The target was a type II toxin-antitoxin system RelE/ParE family toxin from Flavobacterium.

Target sequence: MIIYELSRLSKLDLEEIWVWTLDNFSINQADYYIENLIYKIEEHCKHLDNKIVVEQHFLDYKYVLYQSHYIFYLKTSENKISIVRVLHQNRNITRILKNHS

Starting nanobody, numbered sequentially along the chain: QVQLQESGGGLVQAGGSLRLSCAASGITGILRSLGWFRQAPGKEREFVAAIRKRDGSTNYADSVKGRFTISRDNAKNTVYLQMNSLKPEDTAVYYCAASLGSRLRYAANYWGQGTQVTVSS

The two are predicted to dock like this:
Amino acid sequence: MIIYELSRLSKLDLEEIWVWTLDNFSINQADYYIENLIYKIEEHCKHLDNKIVVEQHFLDYKYVLYQSHYIFYLKTSENKISIVRVLHQNRNITRILKNHS
Amino acid sequence: QVQLQESGGGLVQAGGSLRLSCAASGITGILRSLGWFRQAPGKEREFVAAIRKRDGSTNYADSVKGRFTISRDNAKNTVYLQMNSLKPEDTAVYYCAASLGSRLRYAANYWGQGTQVTVSS
């Protein structure tokens, strides 16, 4: 069974997304967005475990897209992935990710 | 960032009771579930109890059902674990945990530092 863990920076990314969505829309939309983003990660872990997905790559990272955000991850062990960053598609993703490597 | 702080651990005789507290701070509104795990010496960390923020529903490990009760105080961003009828087998470090999803048992995203509970025979 493949499981995920959130890096320190990805936790901050998610907190920032929740706060921004709350400030610009509503608490219901903020809650919905985060819950479904987490659900997307969990479903991706199941797909990886069953080997039914072709992984997408960008720089040294793998990713999935949920709505307006890329979820970047790396495999850290045979049954674990680490969520490295969760970044809005309009950000300078190349610059941000190169500063991580 | 969200932080979790446990308190209330200690030494108690078998059959006794303890109440653990976990205070959450930071952007706590993002959290969907909170609860407790424990780790006994030489064993893997195991789920104990969880409570969902949305509807207050609870979930317990079979080994603690009927003896432990999880509850929350939303005004204080605090969850509690009331542990009754304690057994030596309950001796462990108890960790507060929180999740961005509703199923803490399967994925904990935030962890406290732990509080020791020792149950003497």

All structures and outcomes here are model-based predictions, and none was tested experimentally.

## Round 1: L100D

According to the model, L100D in CDR3 likely diminished binding relative to the starting design. The leucine had packed against the target's L14 and I38. The aspartate instead formed a salt bridge with the target's K11, and the nanobody docked differently. The charge pair apparently did not make up for the hydrophobic contact, and the starting design remained the template.

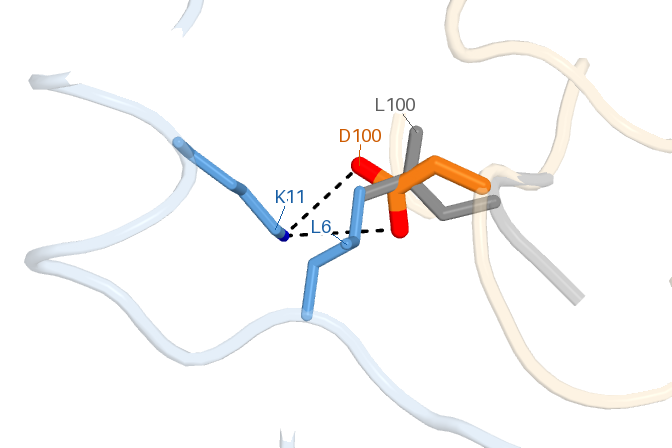
L100D near target L6 and K11, with the old binder laid onto the new pose, the old side chain in gray, the new one in orange and target residues in blue. In every panel, a dashed line is a polar contact in that particular model; some don't hold up in repeat predictions, and the text doesn't count them.

## Round 2: I27T

With I27T in CDR1, predicted affinity went up. The isoleucine had rested against the target's E15, W18 and V19, and the threonine kept E15 and W18 while giving up V19. Threonine is also branched at the beta carbon, but is smaller and more polar, which may suit a spot bordered by a glutamate. This variant became the template.

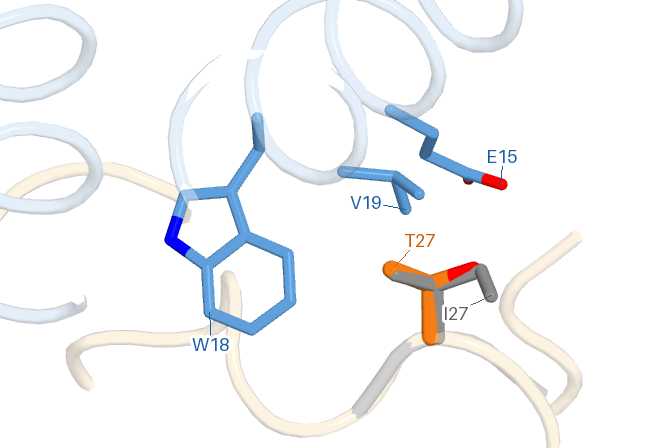
I27T with target E15, W18 and V19.

## Round 3: G29D and N109T

As a variant of the template, the design with G29D in CDR1 and N109T in CDR3 was predicted to be a much weaker binder, and could not be placed reliably on the target. The binder's G29 had only grazed the target's W18 and D31. Its N109 had hydrogen-bonded to the target's Y4, packed against L6 and made a backbone hydrogen bond to K11. An aspartate could be repelled by D31, and a threonine might not reach Y4, but the two effects could not be separated.

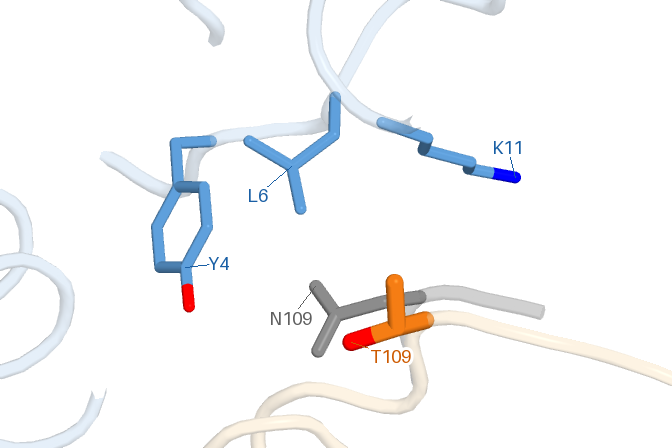
N109T with target Y4, L6 and K11.

## Round 4: I30N and Y110R

The model indicated that I30N in CDR1, together with Y110R in CDR3, likely cut binding sharply, and it gave no trustworthy pose. The binder's I30 had nestled among the target's L14, E15, W18 and I34, a largely hydrophobic patch that would be expected to suit asparagine poorly. Its Y110 had lain against the target's K11 and hydrogen-bonded to E15. Either substitution could have been responsible.

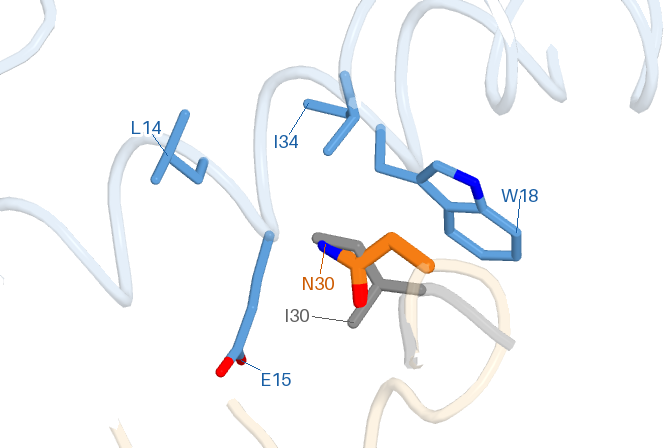
I30N with target L14, E15, W18 and I34, the variant laid onto the earlier design's pose.

## Round 5: T27R

Predicted affinity fell steeply with T27R. The arginine touched the target's E15 and V19 but lost the threonine's contact with W18, and the binder's framework residue V2 lost its backbone hydrogen bond to E15. Salt bridges appeared elsewhere, from binder R54 to target E35 and from binder R103 to target E42, yet did not compensate. The long side chain probably fitted poorly where a compact one had sat.

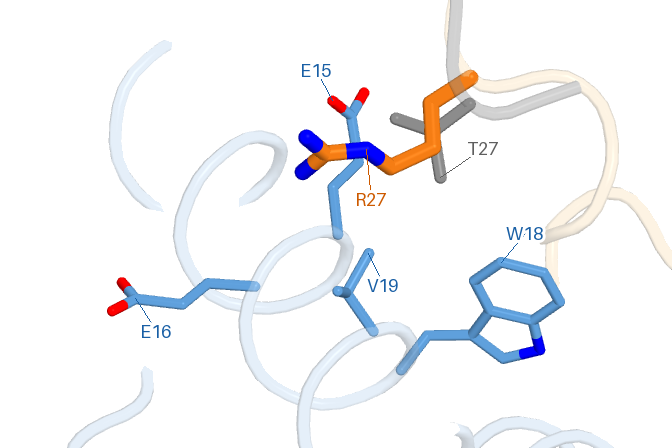
T27R with target E15, E16, W18 and V19.

## Round 6: L100I

Compared with the template, the L100I variant was a weaker binder in the model. Isoleucine packed against the target's L14 and I38 just as leucine had, but the binder's N109 lost its hydrogen bond to the target's Y4. Moving the branch closer to the backbone may have nudged CDR3, which suggested that shape mattered here as well as hydrophobicity.

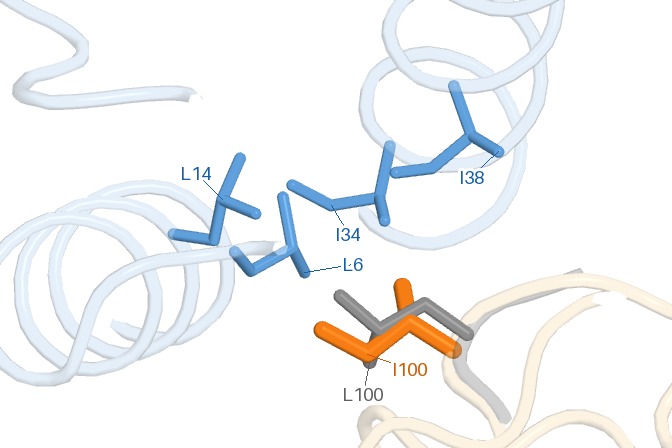
L100I with target L6, L14, I34 and I38.

## Round 7: G29T and L100Q

By the model's account, G29T with L100Q likely weakened binding greatly, and no dependable complex emerged. Glutamine put a polar amide where the binder's leucine had met the target's L14 and I38. Threonine added bulk where the glycine had skimmed the target's W18 and D31. Both were plausible liabilities, and neither was tested alone.

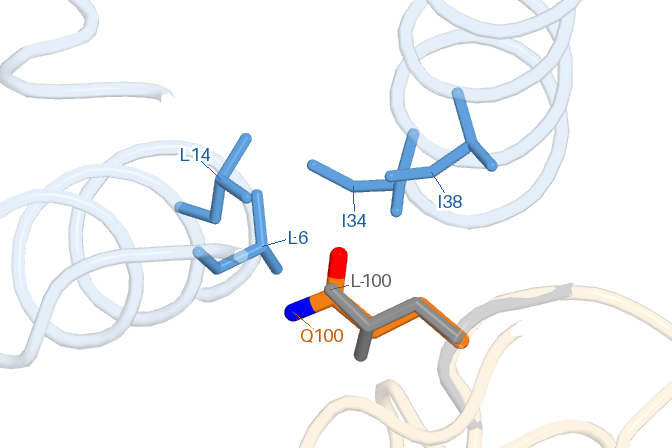
L100Q with target L6, L14, I34 and I38, the variant laid onto the earlier design's pose.

## Round 8: T27N

T27N brought a large drop in predicted affinity. The asparagine made a hydrogen bond to the target's E15, but no longer packed against E15 and W18 as the threonine had. Isoleucine and threonine both touched W18, whereas arginine and asparagine did not and fared far worse. A compact, beta-branched side chain against that ring therefore seemed more valuable than an added polar bond.

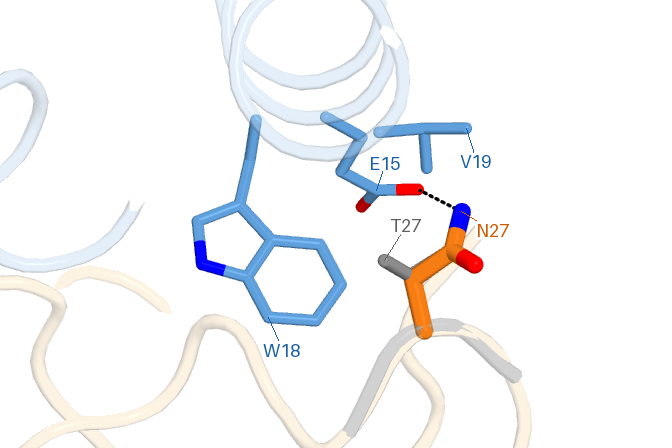
T27N with target E15, W18 and V19.

## Round 9: N109G and Y110H

The variant carrying N109G and Y110H was expected to bind far more weakly than the template, and its position on the target was uncertain. Glycine removed the side chain that had engaged the target's Y4 and L6, and probably loosened the loop. Histidine was likely too short to reproduce the tyrosine's hydrogen bond to the target's E15. How much each change cost was unresolved.

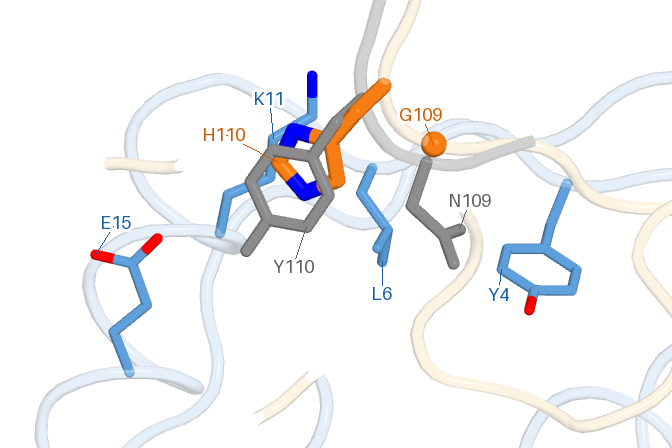
N109G and Y110H with target Y4, L6, K11 and E15.

## Round 10: G101Q

From what the model showed, G101Q in CDR3 likely diminished binding severely, leaving no credible pose. The glycine had made only marginal contact with the target's I38, so lost contacts did not explain the result. There may have been no room for a side chain, or the loop may have needed a backbone conformation that glycine adopts most easily.

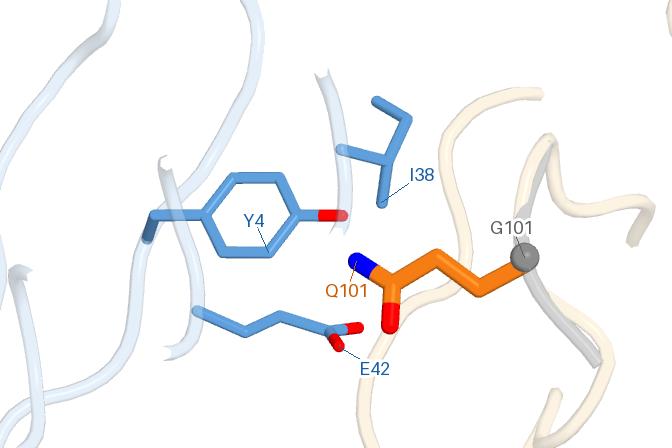
G101Q with target Y4, I38 and E42, the variant laid onto the earlier design's pose.

## Round 11: G101K and Y110E

For G101K with Y110E, computed affinity was far down, and the docking was unreliable. Lysine again placed a long side chain at the glycine next to the target's I38. Glutamate could in principle pair with the target's K11, but it removed the ring that had packed there and brought a negative charge near the target's E15. Either change might have been enough.

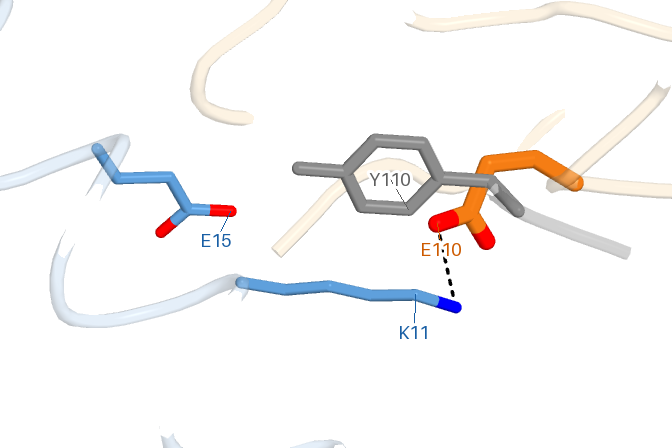
Y110E with target K11 and E15.

## Round 12: Y110L

Set against the template, Y110L gave a much weaker predicted binder. Leucine still packed against the target's K11 but had no hydroxyl to bond with E15. Elsewhere, binder R54 gained a salt bridge to target E35, while binder R103 came close to the like-charged target K46. Packing alone appeared insufficient at position 110, although that repulsion may have contributed.

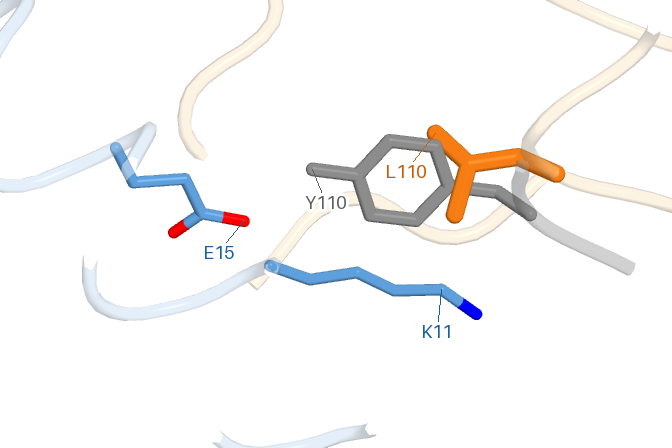
Y110L with target K11 and E15.

## Round 13: G29R

The model suggested that G29R likely reduced binding by a wide margin. Where the glycine had hardly met the target's W18 and D31, the arginine packed against W18 and the target's I27. The added contacts did not explain the decline. CDR1 may have relied on glycine's small size or flexibility, which would also fit the earlier variants with aspartate or threonine here.

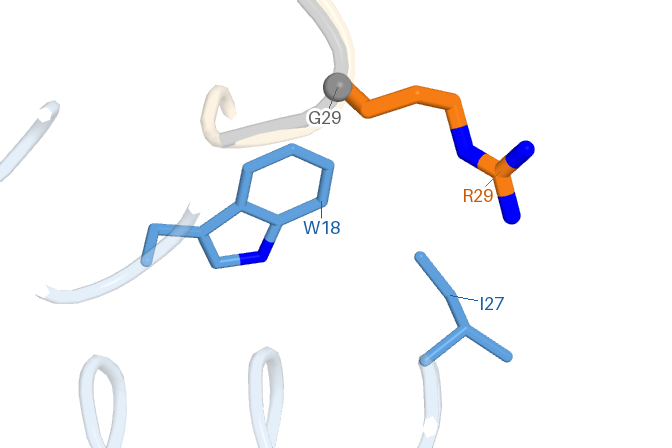
G29R with target W18 and I27.

## Round 14: Y110R

Predicted affinity dropped heavily with Y110R alone, and the model found no convincing placement. Arginine might have paired with the target's E15, but it also put a positive charge beside the target's K11, where the tyrosine ring had lain. This change was sufficient to account for round 4, which thus revealed little about I30N.

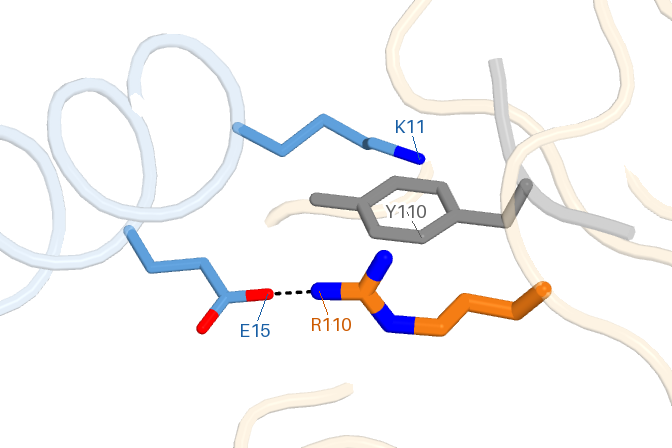
Y110R with target K11 and E15.

## Round 15: Y110K

As a variant of the template, Y110K was also a far weaker binder by prediction, again without a settled pose. Lysine offered neither a flat ring for the target's K11 nor a hydroxyl for E15, and it risked repelling K11. Every replacement tried at position 110 lacked tyrosine's combination of ring and hydroxyl, the likeliest common explanation.

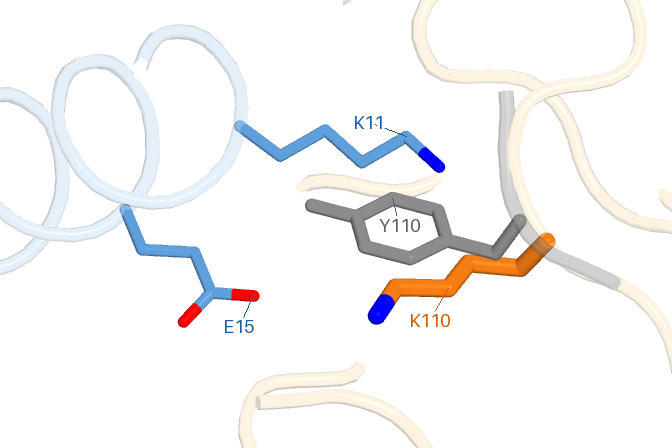
Y110K with target K11 and E15.

## Round 16: R32Y and A107Q

According to the model, R32Y in CDR1 with A107Q in CDR3 likely enhanced binding. The arginine had packed against the target's D31 and E35 and formed a salt bridge with D31, whereas the tyrosine packed against E35 only. The glutamine kept the alanine's contact with the target's Y4 and added a hydrogen bond to that residue's backbone.

Elsewhere, binder K53 took over the salt bridge to D31, and binder S102 gained a hydrogen bond to target E42. The improvement may have come from these new polar contacts, but neither change could be credited alone. Both were carried into the new template.

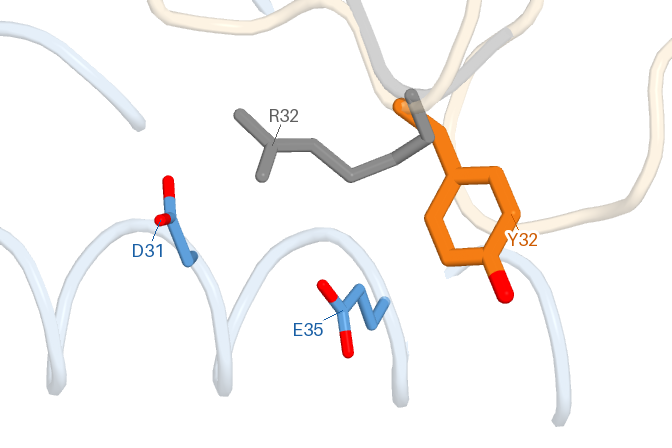
R32Y with target D31 and E35.

## Round 17: R54Y

With R54Y in CDR2, predicted affinity stayed about level. The arginine had only brushed the target's E35, and the tyrosine packed against the target's D31 instead. Position 54 seemed to lie at a tolerant edge of the interface, where one modest contact could replace another. The template kept its arginine.

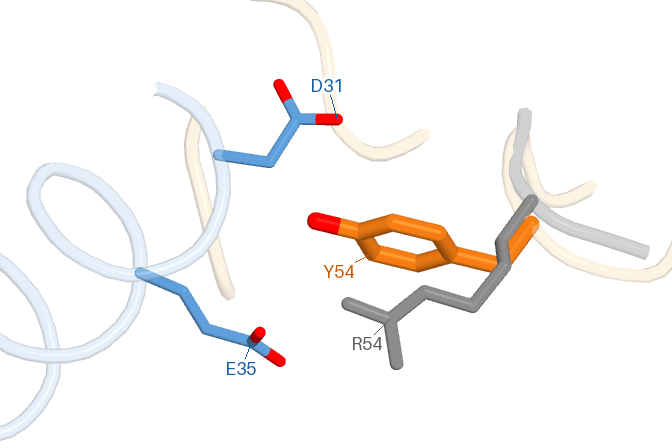
R54Y with target D31 and E35.

## Round 18: L100R and N109R

The variant with L100R and N109R was predicted to bind much less well than the template, and could not be docked with confidence. In this template, the binder's L100 packed against the target's I38, while N109 still engaged Y4, L6 and K11. Long, charged side chains probably suited neither the hydrophobic spot nor the vicinity of K11, though their separate effects were unknown.

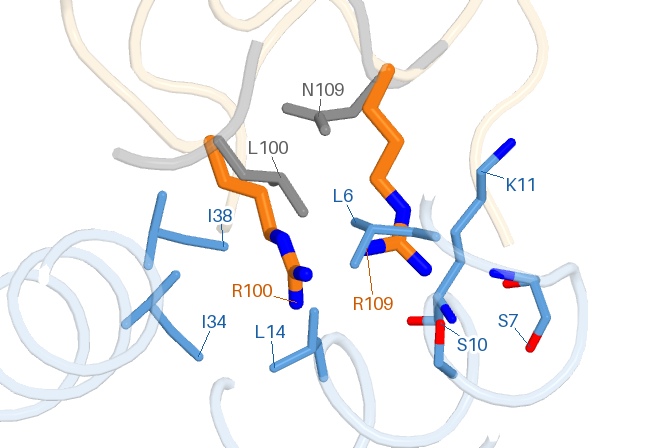
L100R and N109R with target L6, S7, S10, K11, L14, I34 and I38, the variant laid onto the earlier design's pose.

## Round 19: G29N and R54Y

In the model, G29N with R54Y likely diminished binding greatly. The asparagine packed against the target's W18, which the glycine had only grazed, and the tyrosine both packed against and hydrogen-bonded to the target's D31 and E35. However, binder I30 lost contact with target L14, and binder S102 lost its hydrogen bond to E42. Since R54Y alone had made little difference, G29N was the likelier cause, perhaps by displacing CDR1.

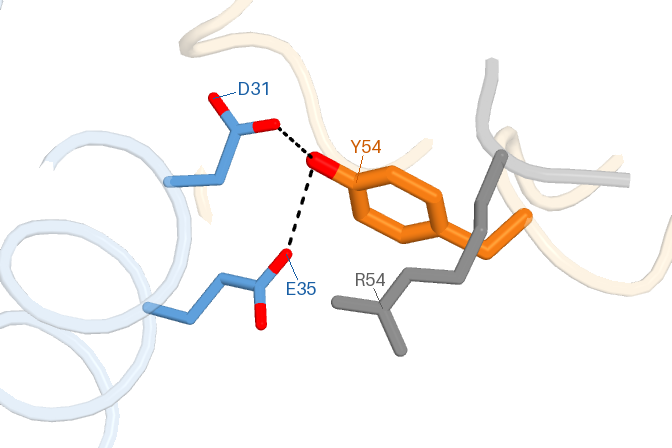
R54Y with target D31 and E35.

## What the target favored

The best design came from round 16 and carried I27T, R32Y and A107Q. It was predicted to bind better than the starting nanobody, with a confidently modelled interface.

Final sequence: QVQLQESGGGLVQAGGSLRLSCAASGTTGILYSLGWFRQAPGKEREFVAAIRKRDGSTNYADSVKGRFTISRDNAKNTVYLQMNSLKPEDTAVYYCAASLGSRLRYQANYWGQGTQVTVSS

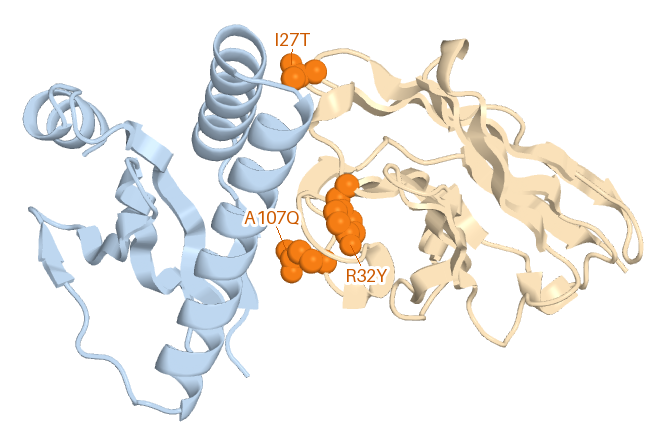
The final complex, with the target in pale blue, the binder in pale orange and the side chains that differ from the start as orange spheres.

The predictions favored close packing on the target's helical surface around L14, W18, I34 and I38. On the binder, that meant a small beta-branched residue at 27, preferably threonine, and leucine at 100. The binder's I30 sat within the same patch, although it was never changed alone.

Polar contacts surrounded this core. The binder's Y110 lay against the target's K11 and bonded to E15, which the backbone of binder Q1 and V2 also held. Binder Q107 and N109 supplied amide side chains for the target's strand residue Y4. Along the acidic stretch, binder K53 paired with D31, Y32 packed against E35 and S102 bonded to E42. The predictions favored Y32 and Q107 as a pair, and accepted arginine or tyrosine at 54.

They argued against replacing the binder's glycines at 29 and 101, giving up the tyrosine at 110, or putting polar or charged residues at 100. New salt bridges and hydrogen bonds did not rescue predicted affinity when they came at the cost of the existing packing.